# A Helical Minibinder for a Bacterial Copper Chaperone

The target is a bacterial copper chaperone, a type of protein that ferries copper ions within the cell.

Target sequence: MAEANFTFTVEGMHCSGCANLVRSILEDDVEGVTKAVVDLDRKEVEITAEDGTFNQQNAAEIMVKNGYKLV

The binding site runs from a loop bearing the target's Gly12, His14 and Cys15 along a helix spanning Ser16 to Asp29. Alongside lies a second stretch, Lys65 to Tyr68. The starting design, a 79-residue minibinder, meets this surface with its first and third helices.

Starting sequence: PREIVEDFRYFAENYIRYLEQRARRMPRRARRLREIIRDLRRFYAELQRALRNGASPEEIQRLFDRYENRVEREFERVR

All structures and effects described here are predictions from modelling, untested by experiment. Each mutant is made from, and compared with, the best design so far, called the incumbent. Mutations always refer to the binder.

## The cysteine region and the end of the binder

The first mutant is F11W/R17E. The binder's Phe11 rests on the target's Cys15 and Gly17, while its Arg17 only grazes Lys65 and Asn66. Predicted binding is essentially unchanged, and the starting design stays. Trp11 keeps the old contacts, adds the target's Cys18 and hydrogen-bonds to the Gly17 backbone, while Glu17 remains peripheral. A larger ring seems to fit here, at least in this pairing.

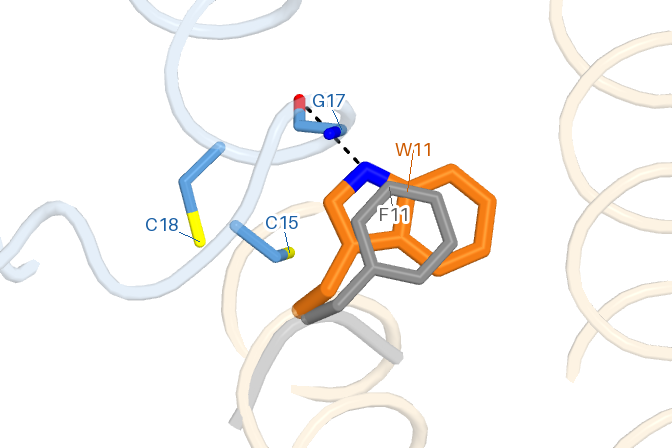
F11W beside the target's Cys15, Gly17 and Cys18, with the old side chain gray, the new one orange and target residues blue. These views use one predicted model apiece and draw its polar contacts as dashes; the text goes by what most predictions agree on, which may be fewer bonds.

F64M replaces a ring in the third helix that lies against the target's Cys15. The mutant ranks lower. Its placement is too uncertain for contacts to be read, but flexible methionine may cover the cysteine less well than a rigid ring.

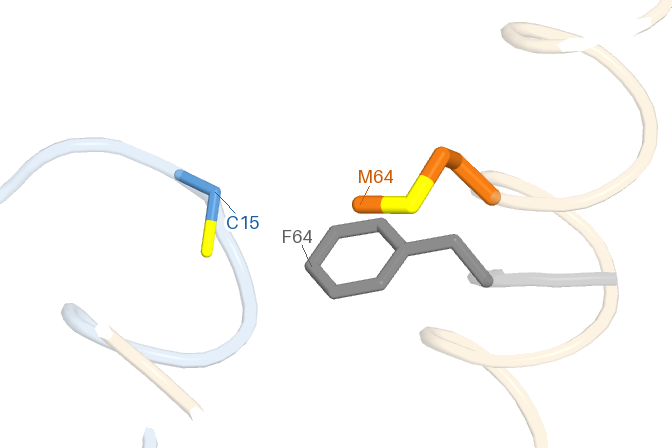
F64M near the target's Cys15.

F11P/R79N alters Phe11 together with the binder's last residue, Arg79, which touches the target's Ser24 and forms salt bridges with Glu27 and Asp28, close to the like-charged Arg23. Predicted affinity decreases sharply, and no reliable complex emerges. Proline probably disturbs the first helix and asparagine cannot form salt bridges, but their effects are not separable.

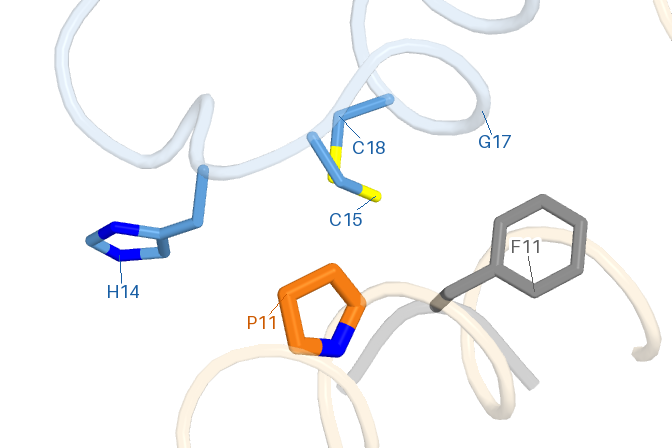
F11P with the target's His14, Cys15, Gly17 and Cys18.

## The middle of the first helix

Y15M changes a binder tyrosine that leans on the target's Leu21. Predicted binding is greatly improved, and this mutant becomes the incumbent. Met15 still meets Leu21, and the binder's Tyr18 now contacts and hydrogen-bonds to the target's Asp29. A slimmer, pliable side chain plausibly fits the leucine better and lets the neighboring tyrosine settle.

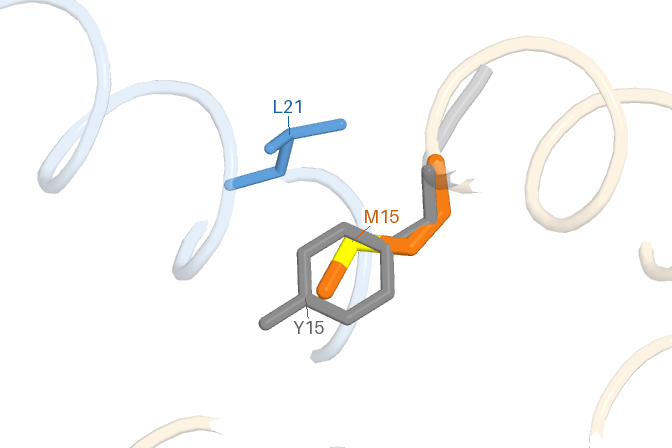
Y15M against the target's Leu21.

Next door, N14V replaces the binder's Asn14, which sits against the target's Tyr68. The change is expected to hurt considerably. Valine touches the same ring, so the contacts leave the loss unexplained. The position may need a polar amide, and valine's branching is also less suited to a helix.

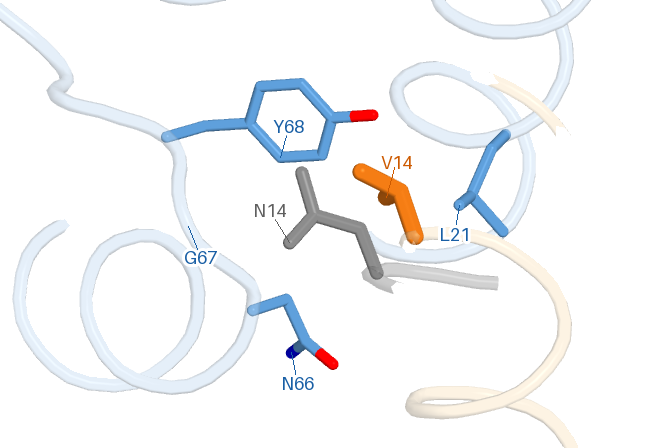
N14V among the target's Leu21, Asn66, Gly67 and Tyr68.

Y10H acts one turn earlier, where the binder's Tyr10 touches the target's Gly12 and His14 and hydrogen-bonds to the Gly67 backbone. Predicted binding stays about the same, and the incumbent is retained. His10 keeps only the His14 contact, suggesting that the others are dispensable in this setting.

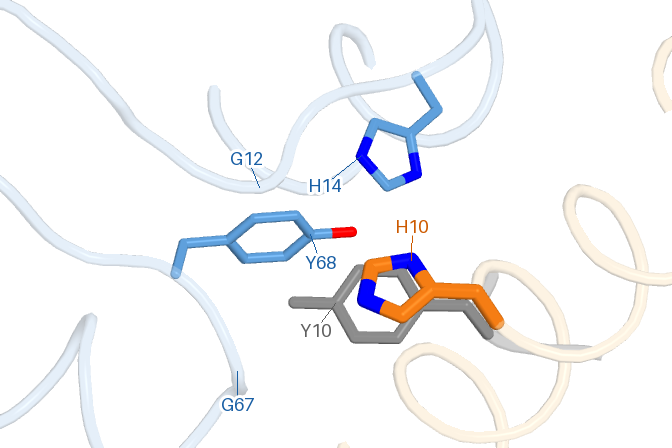
Y10H near the target's Gly12, His14, Gly67 and Tyr68.

## The second and third helices

E46Q removes a charge from the binder's second helix, at a position with no lasting target contact. Predicted affinity is practically unchanged, and the mutation is not kept. Glutamine likewise makes no steady contact, as befits a site outside the interface.

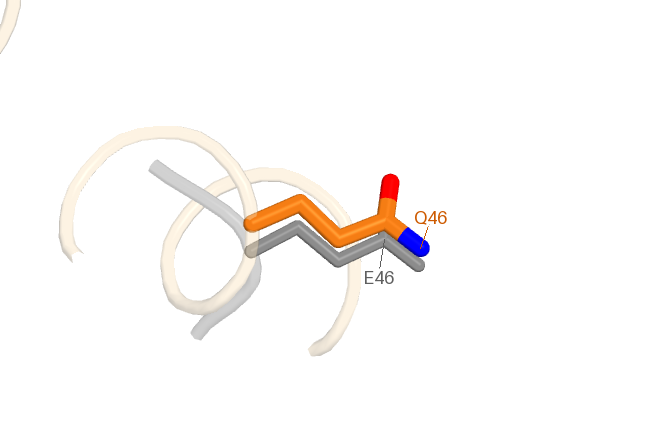
E46Q, with no target residue close enough to be drawn.

E68A shortens the binder's Glu68, which lies across the target's Cys15, Ser16 and Gly17, hydrogen-bonding to the serine side chain and the backbone of the latter two. Predicted binding is reduced. Alanine merely brushes Gly17. The first turn of a helix exposes backbone NH groups, and a carboxylate that caps them is probably what goes missing.

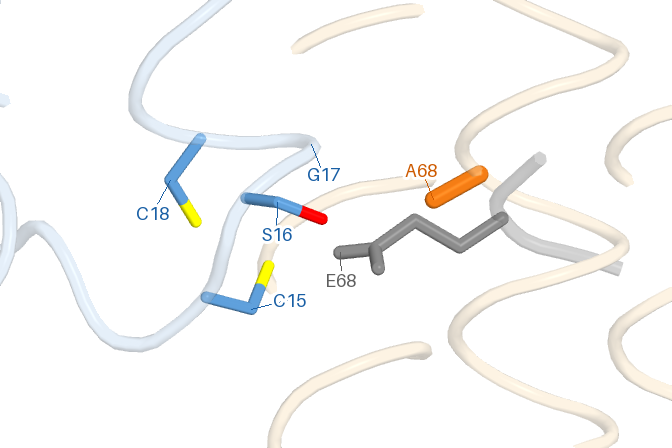
E68A beside the target's Cys15, Ser16, Gly17 and Cys18.

R79L changes the terminal arginine alone. In the incumbent it hydrogen-bonds to the target's Ser24 and pairs with Glu27 and Asp28. This mutant ranks much lower. Leucine finds no stable partner, and the binder also loses the contacts of Tyr18 with Asp29 and of Phe75 with Ser24. A positive charge appears to anchor this end to the acidic patch.

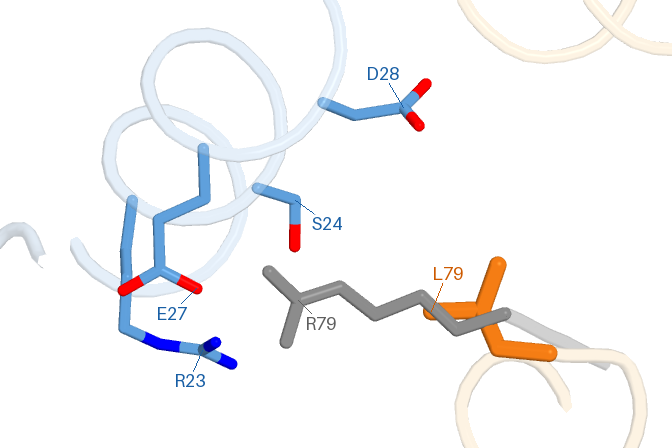
R79L with the target's Arg23, Ser24, Glu27 and Asp28.

## Around the cysteine loop and the acidic patch

F11S puts a small polar residue where the binder's Phe11 now covers the target's Cys15, Gly17 and Cys18. Predicted affinity decreases steeply, and the model cannot settle on a binding mode. Glycine leaves room for a broad ring to approach the target helix. Tryptophan can apparently fill that space, whereas serine and proline cannot.

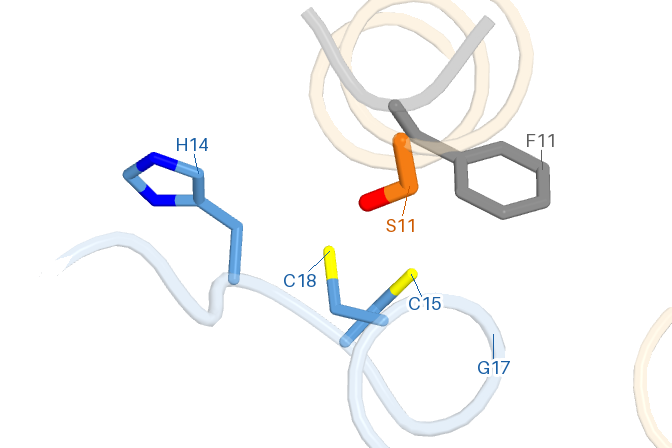
F11S near the target's His14, Cys15, Gly17 and Cys18.

Y10H/R79K alters both ends of the interface: the binder's Tyr10, by the target's Gly12, His14 and Gly67, and its Arg79, by Ser24, Glu27 and Asp28. Together they reduce predicted binding. His10 hardly reaches His14, Lys79 keeps a salt bridge only to Asp28, and the binder's Glu68 loses part of its hold on Ser16. Since Y10H alone is neutral, the cost may come from the lysine or from the combination.

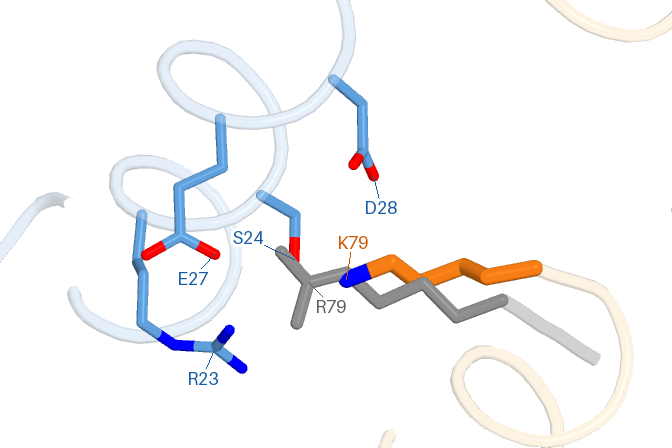
R79K with the target's Arg23, Ser24, Glu27 and Asp28.

Y18D/E72D introduces two aspartates. The binder's Tyr18 lies on the target's Leu21, Ile25 and Asp29, hydrogen-bonding to the last; its Glu72 hydrogen-bonds to Ser16 and the Gly17 backbone and touches Asn20. The pair is expected to hurt badly, and the binding geometry becomes uncertain. Asp18 would remove hydrophobic cover and bring a negative charge toward Asp29, while Asp72 may be too short for its partners. Either could contribute.

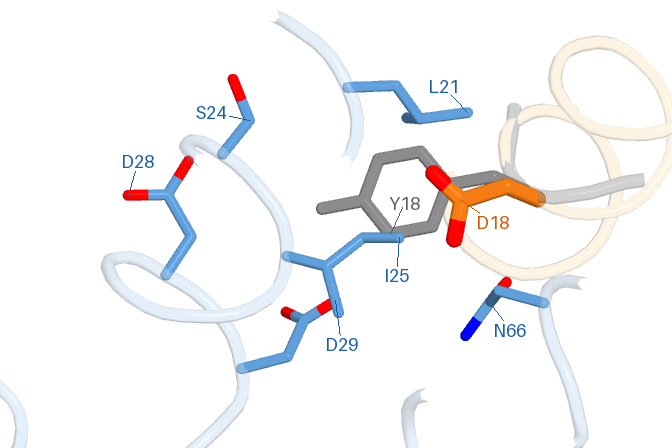
Y18D, laid onto the earlier design's pose, with the target's Leu21, Ile25, Asp28, Asp29 and Asn66.

## Along the first helix

N14F offers an aromatic ring to the target's Tyr68, the neighbor of the binder's Asn14. Predicted binding is strongly reduced. Phenylalanine does touch Tyr68, but backbone hydrogen bonds from the binder's Tyr10 to Gly67 and from its Glu68 to Ser16 disappear. With both a small and a large hydrophobic residue faring poorly, the position seems to need something compact and polar.

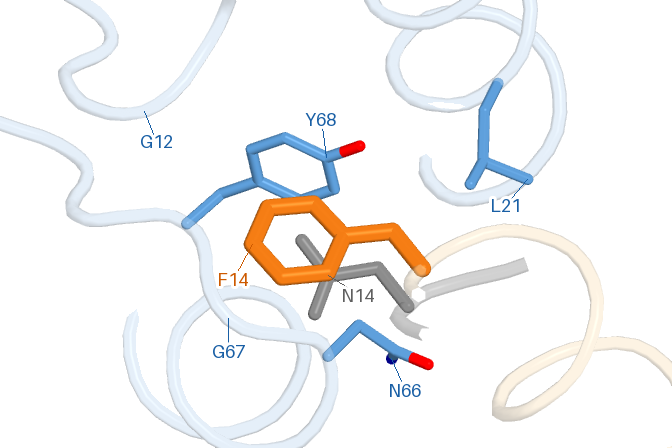
N14F among the target's Gly12, Leu21, Asn66, Gly67 and Tyr68.

Y18R places a positive charge where the binder's Tyr18 spans the target's Leu21, Ile25 and Asp29. The mutant ranks far lower. No dependable arrangement is found, even though arginine could in principle pair with the aspartate. As with Asp18, the likely problem is a charged group replacing a ring over two hydrophobic side chains.

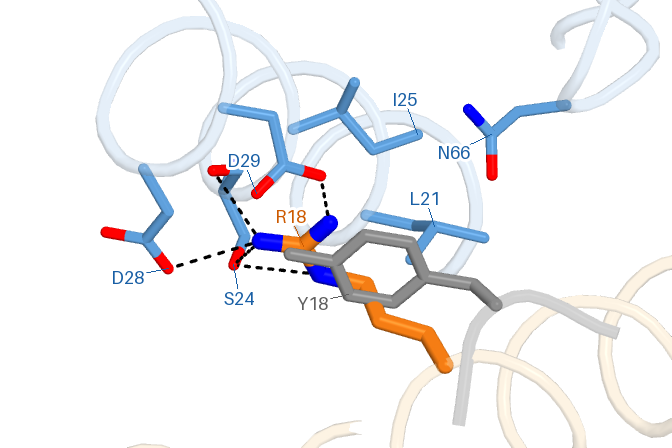
Y18R with the target's Leu21, Ile25, Asp28, Asp29 and Asn66.

R17Q/R25I removes two binder arginines. Arg17 skims the target's Lys65, Asn66 and Gly67, and Arg25 forms a salt bridge with Asp29. Predicted affinity decreases. Gln17 gains a hydrogen bond to the Lys65 backbone, but Ile25 of the binder has no steady partner, and its Arg22 switches from Asp28 to Asp29. Thinner charge pairing with the acidic patch is a plausible cause, though neither mutation is tested alone.

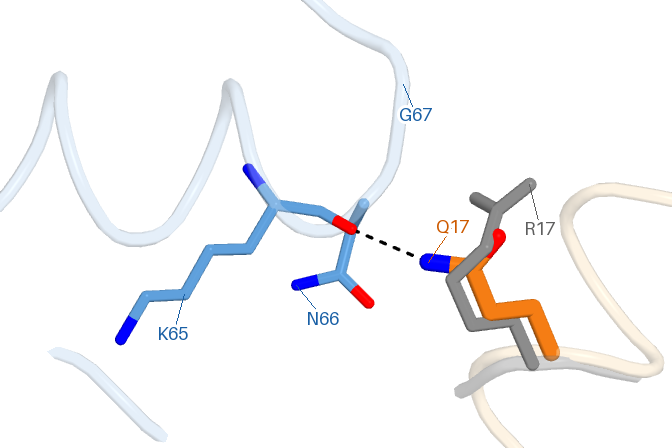
R17Q beside the target's Lys65, Asn66 and Gly67.

## The third helix and its terminus

E72F/R79K replaces the binder's Glu72, which meets the target's Ser16, Gly17 and Asn20, and its Arg79, which meets Ser24, Glu27 and Asp28. Predicted binding is improved, making this the new incumbent. Phe72 gives up the hydrogen bonds and lies on Asn20 and Leu21, while Lys79 pairs with Asp28.

Elsewhere, the binder's Tyr10 gains contacts with Gly12 and Cys18, and its Phe11 and Glu68 leave Cys15. Added hydrophobic cover of Leu21 is an attractive explanation, since R79K also appears in a lower-ranking mutant, but the two mutations must share the credit.

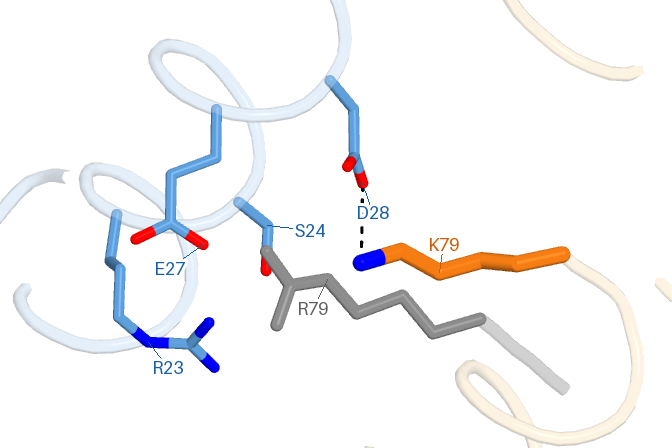
R79K with the target's Arg23, Ser24, Glu27 and Asp28.

F75Y adds a hydroxyl to the binder's Phe75, which only just reaches the target's Ser24 and Asp28. Predicted affinity increases, and the mutation is kept. Tyr75 sits against both residues and hydrogen-bonds to Asp28, although the binder's Arg22 loses its salt bridge there. The hydroxyl probably gives a loosely placed ring a specific attachment.

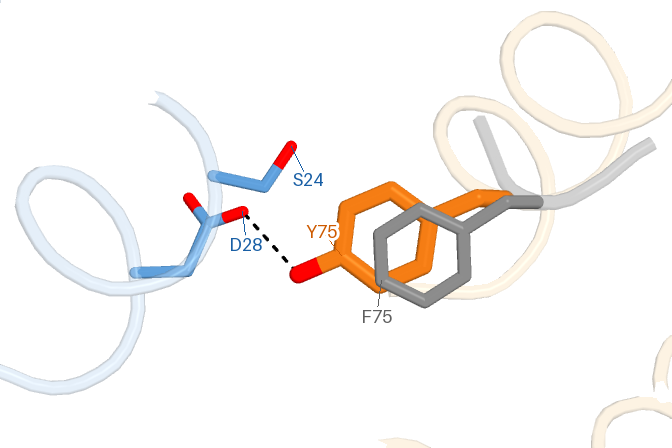
F75Y against the target's Ser24 and Asp28.

## The complete interface

The best design overall carries Y15M/E72F/F75Y/R79K. It ranks far higher than the starting design, and its interface is modelled with confidence.

Final sequence: PREIVEDFRYFAENMIRYLEQRARRMPRRARRLREIIRDLRRFYAELQRALRNGASPEEIQRLFDRYENRVFREYERVK

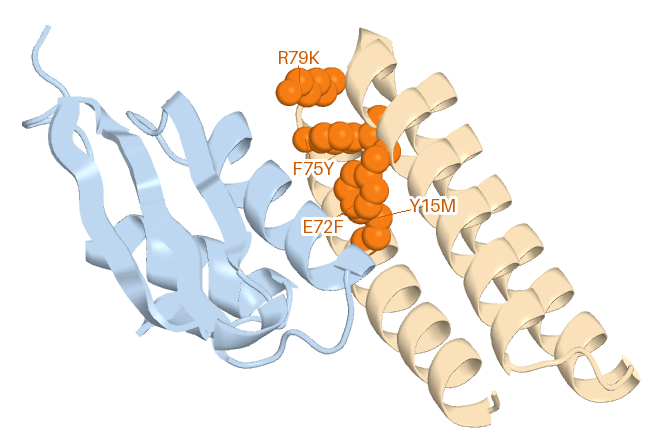
The final complex, with the target pale blue, the binder pale orange and the side chains that differ from the start as orange spheres.

The predictions favor hydrophobic cover for the middle of the target helix. The binder's Met15, Tyr18 and Phe72 surround the target's Leu21, with Tyr18 also reaching Ile25 and Asp29. Near the target's cysteines, they favor aromatic rings at binder positions 11 and 64, and a glutamate at 68 to hydrogen-bond with Ser16 and Gly17. Binder position 14 does best as asparagine, which in the final model hydrogen-bonds to the target's Tyr68.

For the target's Asp28 and Asp29, the predictions favor hydroxyl groups and positive charges: tyrosines at binder positions 18 and 75, and basic residues at 22, 25 and 79. Binder positions 10 and 46 tolerate the single changes tried. The choices to avoid are a small residue or proline at 11, a hydrophobic residue at 14, a charge at 18, methionine at 64, alanine at 68 and an uncharged side chain at 79.